Recognition of an FHA domain-containing protein by a helical minibinder

The surface covered on the target, an FHA domain-containing protein, has two parts. In one, exposed strands lie beside a largely hydrophobic helix face. In the other, leucine-rich helices are bordered by charged side chains. A 64-residue minibinder spans both with its two helices and adjoining loops.

Target sequence: MSNRQDNLTVTLHWLNAGQEQTTTVMCEDSPPAQLMPLLLAGCGLATNSEAYQLREGAADGRALRAGIALSAQGIRSGSHLWLSDQGSTRTIRCLISLPEGGELLAPSKGITLTRGWLLQLLALANPAGHSRELARLEQRNSAFAYVSKRPHCAIRPTPQGGWVVISERNDVATLLNGIRLAPGIPANISDGDRLTLGDGGVGLRLGLLG

Starting binder: FEGMTLNEKLYFLYDAMQDTMKRIKELENADDSDENDKEIIRLFIILDALRLEFKKTLMPPEFQ

The predicted pose of the binder on its target:
């Protein structure tokens, strides 16, 4: 049977907190370069499409060519595709978890945390919770109110292969396991650490994988 | 959306989401005020609606 449709139905796979996630999507029969921003947005992943690659069948499967339409390189409806972060060469990854929201592996070059970023992380896996928190924030009754809209703290890799948190501000608290960090002084992250943005603010779990 | 391809529909929504996030970032960097805080919250509500529509547009018809 000949399929003349421009659209394919595929199952996307990616890792979230070391757990395989899947979703089934409809996409045009287009090159991965044209599809990648859309697929990443659909999975709640980073918007830098150049850091990601599509692979066929498995996480270590054949890398699809970015400039060739999916069907021209053997992809059809029912195919399984993996979204792989091309830029990660670190043996230890830092997982950032919002207990009632989403989880995200820190980008290989690190990340700066803000209120807006945390709200987006909450929305990743808990849209209803996000809506409630926006309402509470409007009424000034939210832990997110204690998080800076501007850079609050950063999570960055070290040359030794580990990860650190760095408070960006003196006027708002960054607490690592309950201890307030001095601005600009890196603090080593251990697996299972609790990071709190703002005194009485938003708590995160930090994990080291690898 | 009439007469648009799937990629055209998705990029229309994607661009709207990107514009919304850009506007949120601009307000986050502006001087604090109650008016700005309310606008940021409104923009997050809009962003949620756009994300929902985007995910529905990606969803195969048999799942809707």
């Amino acid at each position: 049977m000949s399929n003349r449709q421009d659209n394919l139905t595929v199952t996307l796979h990616w890792l979230n907190a070391g757990q395989e996630q899947t979703t089934t999507v409809m996409c045009e029969d287009s090159p991965p370069a044209q599809l990648m921003p859309l697929l990443l947005a659909g999975c709640g992943l980073a918007t830098n499409s150049e850091a990601y690659q599509l692979r066929e069948g498995a996480a270590d499967g054949r890398a699809l060519r970015a400039g060739i339409a999916l069907s021209a390189q053997g992809i059809r409806s029912g195919s399984h595709l993996w979204l792989s972060d091309q830029g990660s060469t670190r043996t230890i990854r830092c997982l950032i978890s919002l207990p009632e929201g989403g989880e995200l592996l820190a980008p290989s070059k690190g990340i700066t945390l803000t209120r807006g970023w945390l709200l987006q992380l909450l929305a990743l896996a808990n849209p209803a919770g996000h809506s409630r928190e926006l309402a509470r924030l409007e009424q000034r009754n939210s832990a997110f109110a204690y998080v800076s809209k501007r850079p609050h703290c950063a999570i960055r890799p070290t040359p030794q292969g580990g990860w650190v948190v760095i408070s960006e501000r003196n006027d708002v608290a960054t607490l690592l396991n309950g201890i307030r960090l001095a601005p600009g002084i890196p603090a080593n992250i251990s697996d299972g650490d609790r990071l709190t943005l703002g005194d009485g603010g938003v708590g995160l779990r930090l994990g080291l994988l690898g | 959306f009439e007469g648009m391809t799937l990629n055209e529909k998705l990029y229309f929504l994607y661009d709207a989401m990107q514009d919304t996030m850009k506007r949120i970032k601009e307000l986050e960097n502006a001087d604090d005020s109650d008016e700005n805080d309310k606008e940021i919250i409104r923009l997050f509500i809009i962003l949620d609606a756009l994300r929902l529509e985007f995910k529905k547009t990606l969803m195969p018809p048999e799942f809707q």

At the start, the binder's first helix lies against target E28, P37 and L38. Its second helix runs from target R140 and K149, past L134 and Q120, to the strand bearing V25 and M26, where the tail also rests. All structures and binding outcomes here come from computation, not experiment. Each variant makes one swap in the template, meaning the best design so far.

1. With F54S in place, the binder is predicted to underperform the template. F54, on the second helix, covers target L38, A41 and G42, whereas serine only grazes G42. A small polar side chain probably leaves this hydrophobic patch poorly filled.

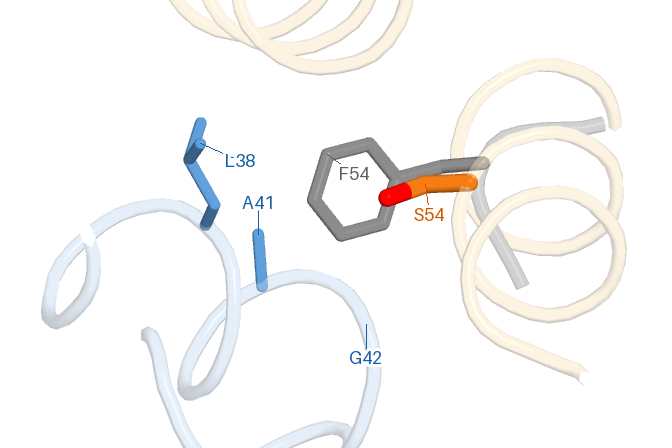
F54S beside target L38, A41 and G42, with the old side chain in gray, the new one in orange and target residues in blue. Here and below, any dashes link polar atoms that lie close in one sampled model; some don't hold up in repeat predictions, and the text doesn't count them.

2. Per the model, L6V probably boosts affinity for the target. Leucine, at the start of the first helix, touches target N7, M26, C27 and E28, and valine keeps only M26. Hydrogen bonds shift nearby: binder residues 5 to 7 lose theirs to target E28, while binder N7 bonds to target N7 and binder Y11 to target E28 and Q34. The smaller residue may let the helix settle more comfortably. This variant becomes the template.

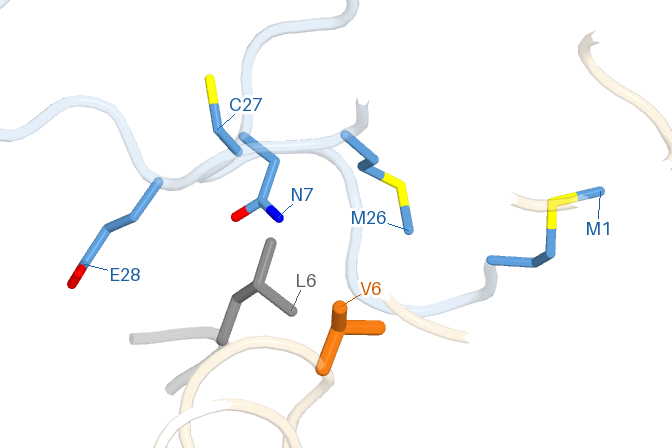
L6V near target N7, M26, C27 and E28.

3. The binder bearing Q64L is predicted to stick far worse than the template. The terminal glutamine hydrogen-bonds to target T23 and the backbone of T24, while leucine finds no lasting contact. Removing the amide probably unfastens the tail from the strand.

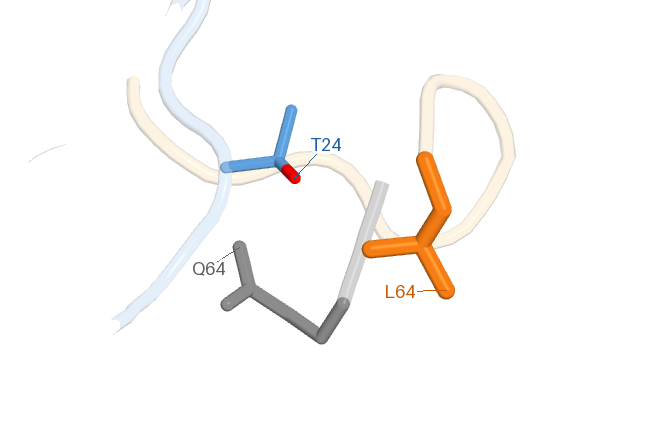
Q64L by target T24, with the old binder laid onto the new pose.

4. With N7L in place, the modelled binder falls short of the template. Binder N7, on the first helix, hydrogen-bonds to target N7 and touches E28. Leucine rests against target E28 and Q34 but cannot make that bond, and binder Y11 loses bonds to both residues. Nonpolar contact seems a poor exchange here.

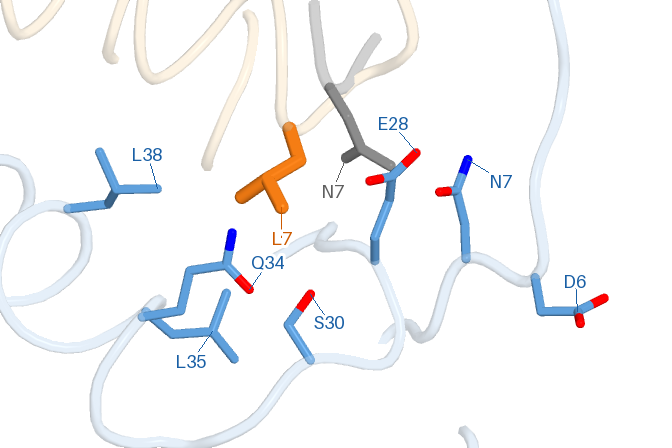
N7L among target N7, E28, Q34 and L38.

5. Per the model, L58R probably lowers affinity sharply. L58 ends the second helix, nestling against target V25 and L39 and pairing its backbone with that of M26. Arginine still reaches both side chains and adds target G42, but the backbone bond is lost. Its charge is probably ill suited to this hydrophobic site.

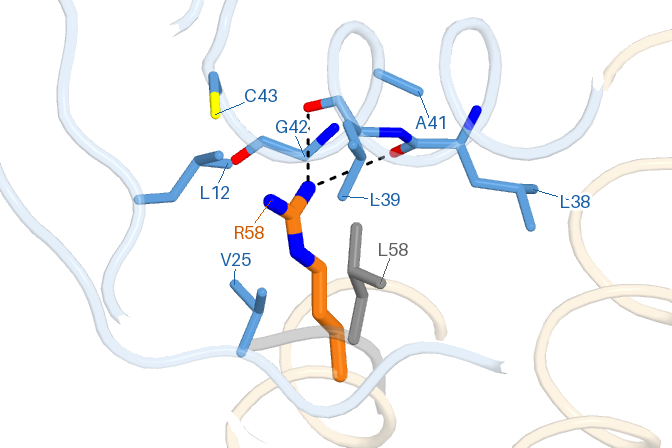
L58R against target V25, L39 and G42.

6. The binder bearing R51I is expected to stick less well than the template. Isoleucine, midway along the second helix, meets target A123 and L124 but gives up arginine's hydrogen bond to Q120. The long polar reach appears to be worth more than the new packing.

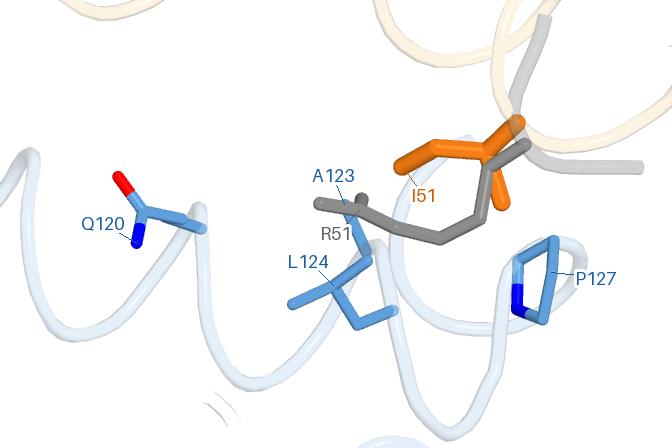
R51I near target Q120, A123 and L124.

7. With F63I in place, the binder appears in the model to roughly match the template, which keeps F63. Both tail residues lie on target T24 and M26, although a backbone hydrogen bond to T24 disappears with the swap. An aromatic ring seems dispensable here.

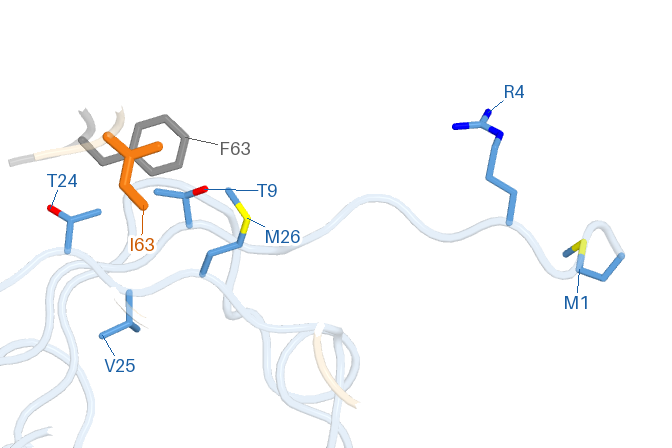
F63I beside target T9, T24 and M26.

8. Per the model, N7D probably lowers affinity. Aspartate trades the hydrogen bond to target N7 for bonds to E28 and S30, but puts a negative charge beside target E28. Repulsion between the carboxylates may outweigh the new bonds.

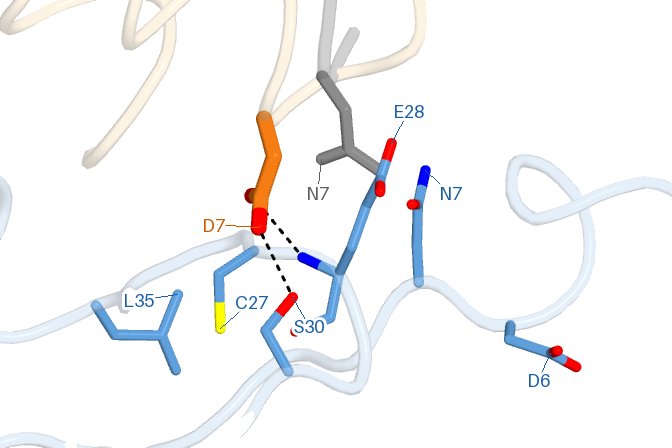
N7D near target N7, E28 and S30.

9. The binder bearing Q64I is predicted to stick worse than the template. Like leucine, isoleucine forfeits the hydrogen bonds to target T23 and T24 and makes no stable contact of its own. Both swaps point to a need for a polar terminus.

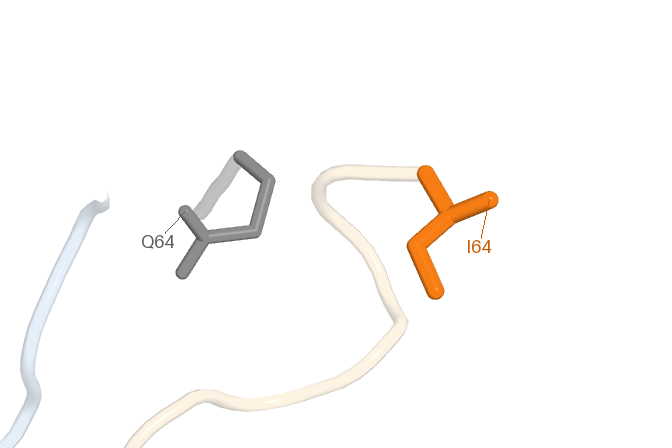
Q64I, with the old binder laid onto the new pose and no target residue close enough to be drawn.

10. With L58A in place, the binder is predicted to fall far below the template. Alanine preserves the backbone bond to target M26 but no longer reaches V25 or L39, and neighbouring binder M59 loses its hold on target T23 and V25. Taken with L58R, this suggests that the site needs hydrophobic bulk that also permits backbone pairing.

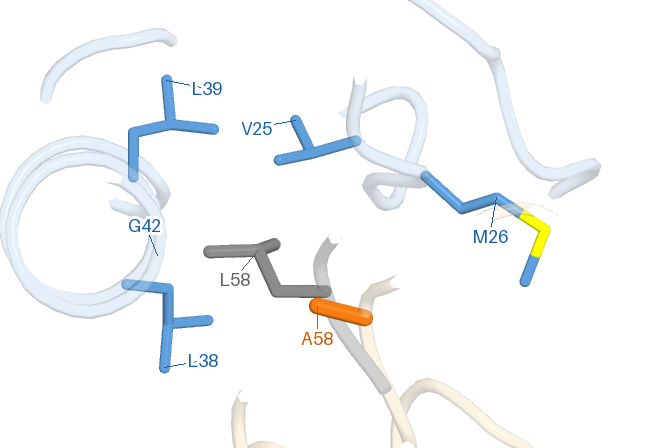
L58A beside target V25, M26 and L39.

11. Per the model, M59F probably boosts affinity. Just past the second helix, both side chains touch target T23, V25 and G42, so the broad, rigid ring may simply fill the site better. Elsewhere, binder T5 and V6 gain hydrogen bonds to target E28, while binder N7 and Y11 lose those acquired with L6V. The swap joins L6V in the template.

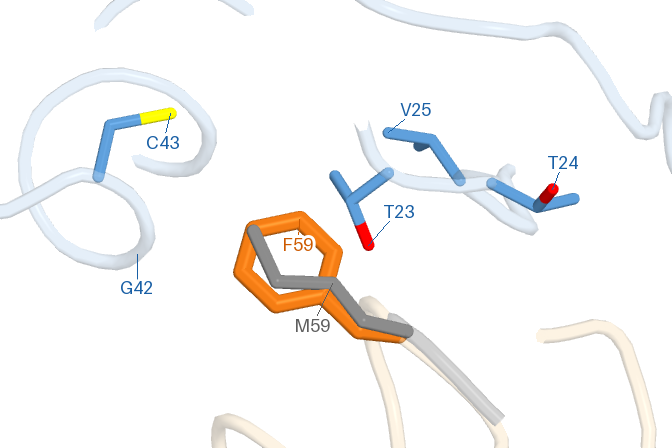
M59F against target T23, V25 and G42.

12. The binder bearing I45R is predicted to stick better than the template. Isoleucine, on the second helix, only brushes target L134. Arginine forms a salt bridge with target E138, and binder D37 gains one with target R115. Charge pairing at an underused position likely explains the gain, and the swap is carried forward.

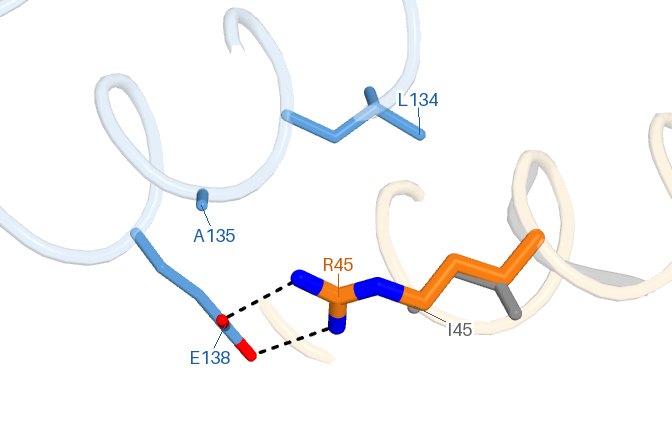
I45R near target L134, A135 and E138.

13. With Y14F in place, the modelled binder underperforms the template. Either ring, projecting from the first helix, covers target P37, L38 and A41. The contacts do not explain why the hydroxyl matters.

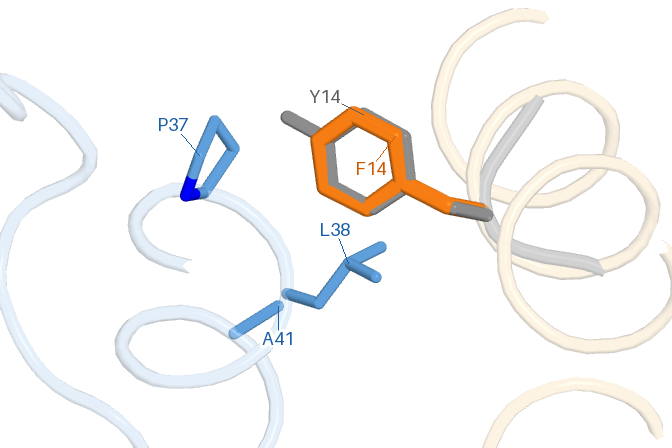
Y14F against target P37, L38 and A41.

14. Per the model, V6A probably weakens binding. In this template, valine contacts target N7 and M26 and bonds through its backbone to E28. Alanine scarcely reaches target M26, and binder T5 and N7 also lose bonds to target E28. Since valine also outranks leucine, an intermediate size seems to fit best.

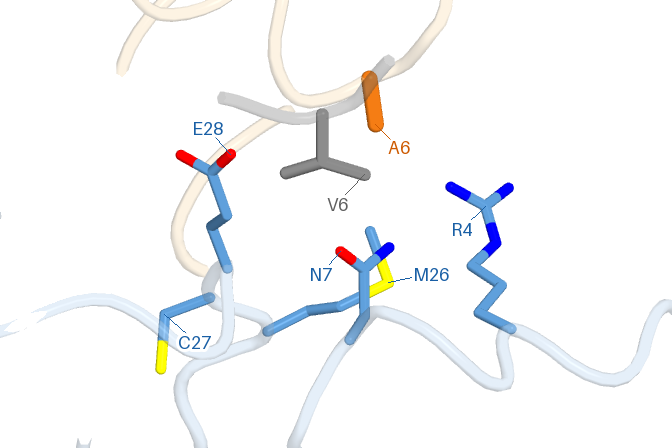
V6A near target N7, M26 and E28.

15. The binder bearing N7W is expected to stick worse than the template. Binder N7 now hydrogen-bonds to target E28 and S30. Tryptophan instead bonds to the backbone of target M26 and spreads over C27, E28, L35 and L38, while binder T5 and V6 lose contacts. Its bulk probably disturbs the polar network at the helix tip.

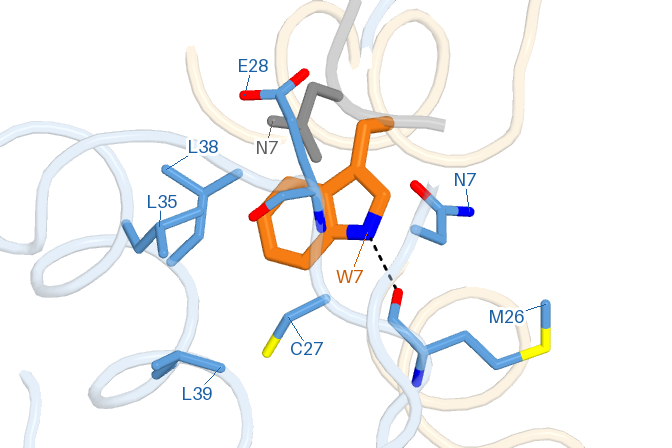
N7W among target M26, C27, E28, L35 and L38.

16. With E28T in place, the binder is predicted to trail the template. Binder E28, near the end of the first helix, leans on target K149, as does threonine. Bonds to target R150 rearrange, and binder D37 loses its salt bridge to target R115. Removing an acid from beside this basic patch may account for the decline.

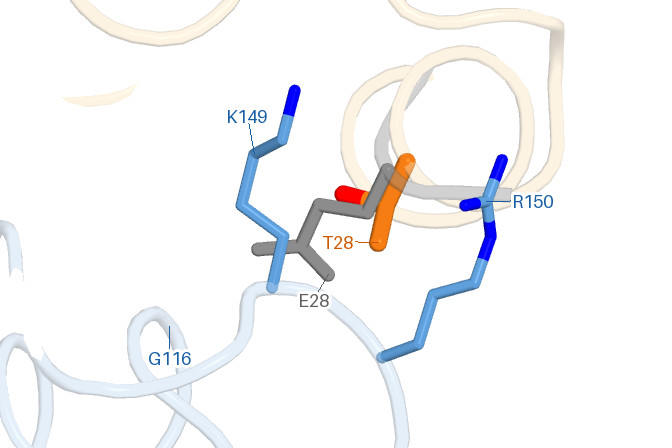
E28T near target G116, K149 and R150.

17. Per the model, D34Q probably lowers affinity. D34, at the start of the second helix, forms a salt bridge with target R140, whereas neutral glutamine finds no steady partner. Binder F44 and R51 also lose contact with target Q120, so the charge pair may help seat the helix.

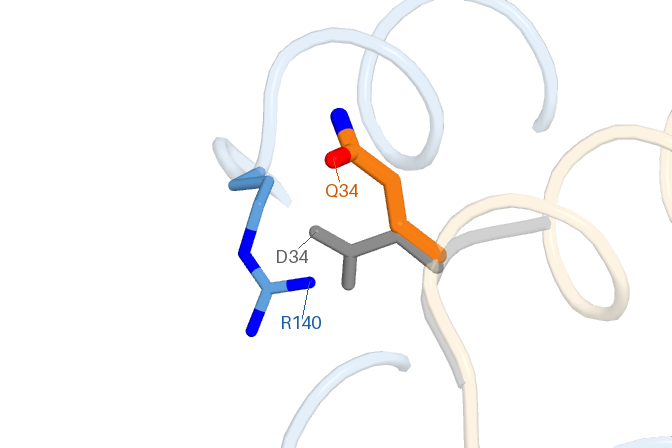
D34Q beside target R140.

18. The binder bearing N7M is predicted to stick less well than the template. Methionine touches target E28, L35 and L38 but sacrifices asparagine's hydrogen bonds to E28 and S30, and binder V6 loses its backbone bond to target E28. Again, added packing does not seem to repay the lost polar contacts.

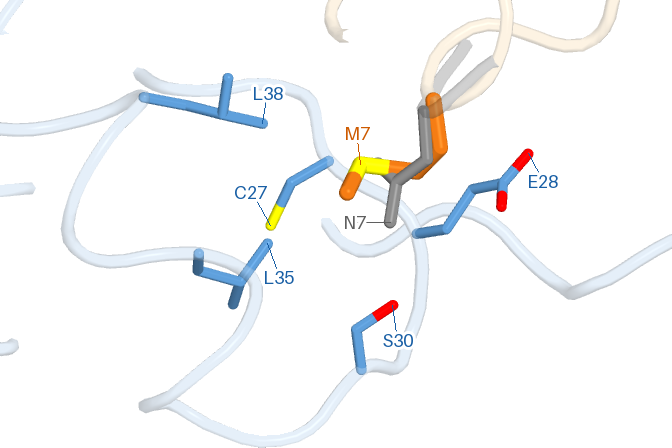
N7M among target E28, S30, L35 and L38.

The best design combines L6V, I45R and M59F. It is predicted to bind far better than the starting binder, with a confidently modelled interface.

Final binder: FEGMTVNEKLYFLYDAMQDTMKRIKELENADDSDENDKEIIRLFRILDALRLEFKKTLFPPEFQ

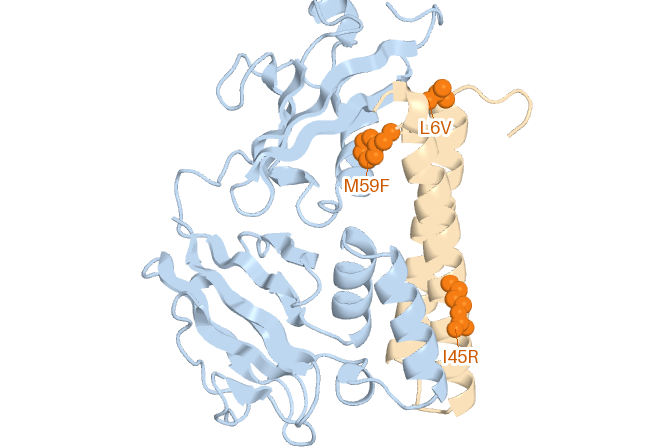
The final complex, with the target in pale blue, the binder in pale orange and the side chains that differ from the start as orange spheres.

The predictions favor a binder that fills the hydrophobic surface around target V25, L38, L39 and A41, using phenylalanine at binder positions 54 and 59, tyrosine at 14 and, above all, leucine at 58. A medium-sized valine suits binder position 6, while 63 accepts phenylalanine or isoleucine. At the margins of this patch, neutral amides are favored: binder N7 beside target E28 and S30, and binder Q64 beside target T23 and T24.

Across the other patch, the predictions favor complementary polar partners, with binder D34 facing target R140, binder R45 facing target E138, binder R51 reaching target Q120, and binder E28 near target K149. They disfavor small residues at binder positions 6, 54 and 58, a positive charge at 58, an acid at 7, loss of the acids at 28 and 34, and hydrophobic replacements for the hydrogen-bonding side chains at 7, 51 and 64.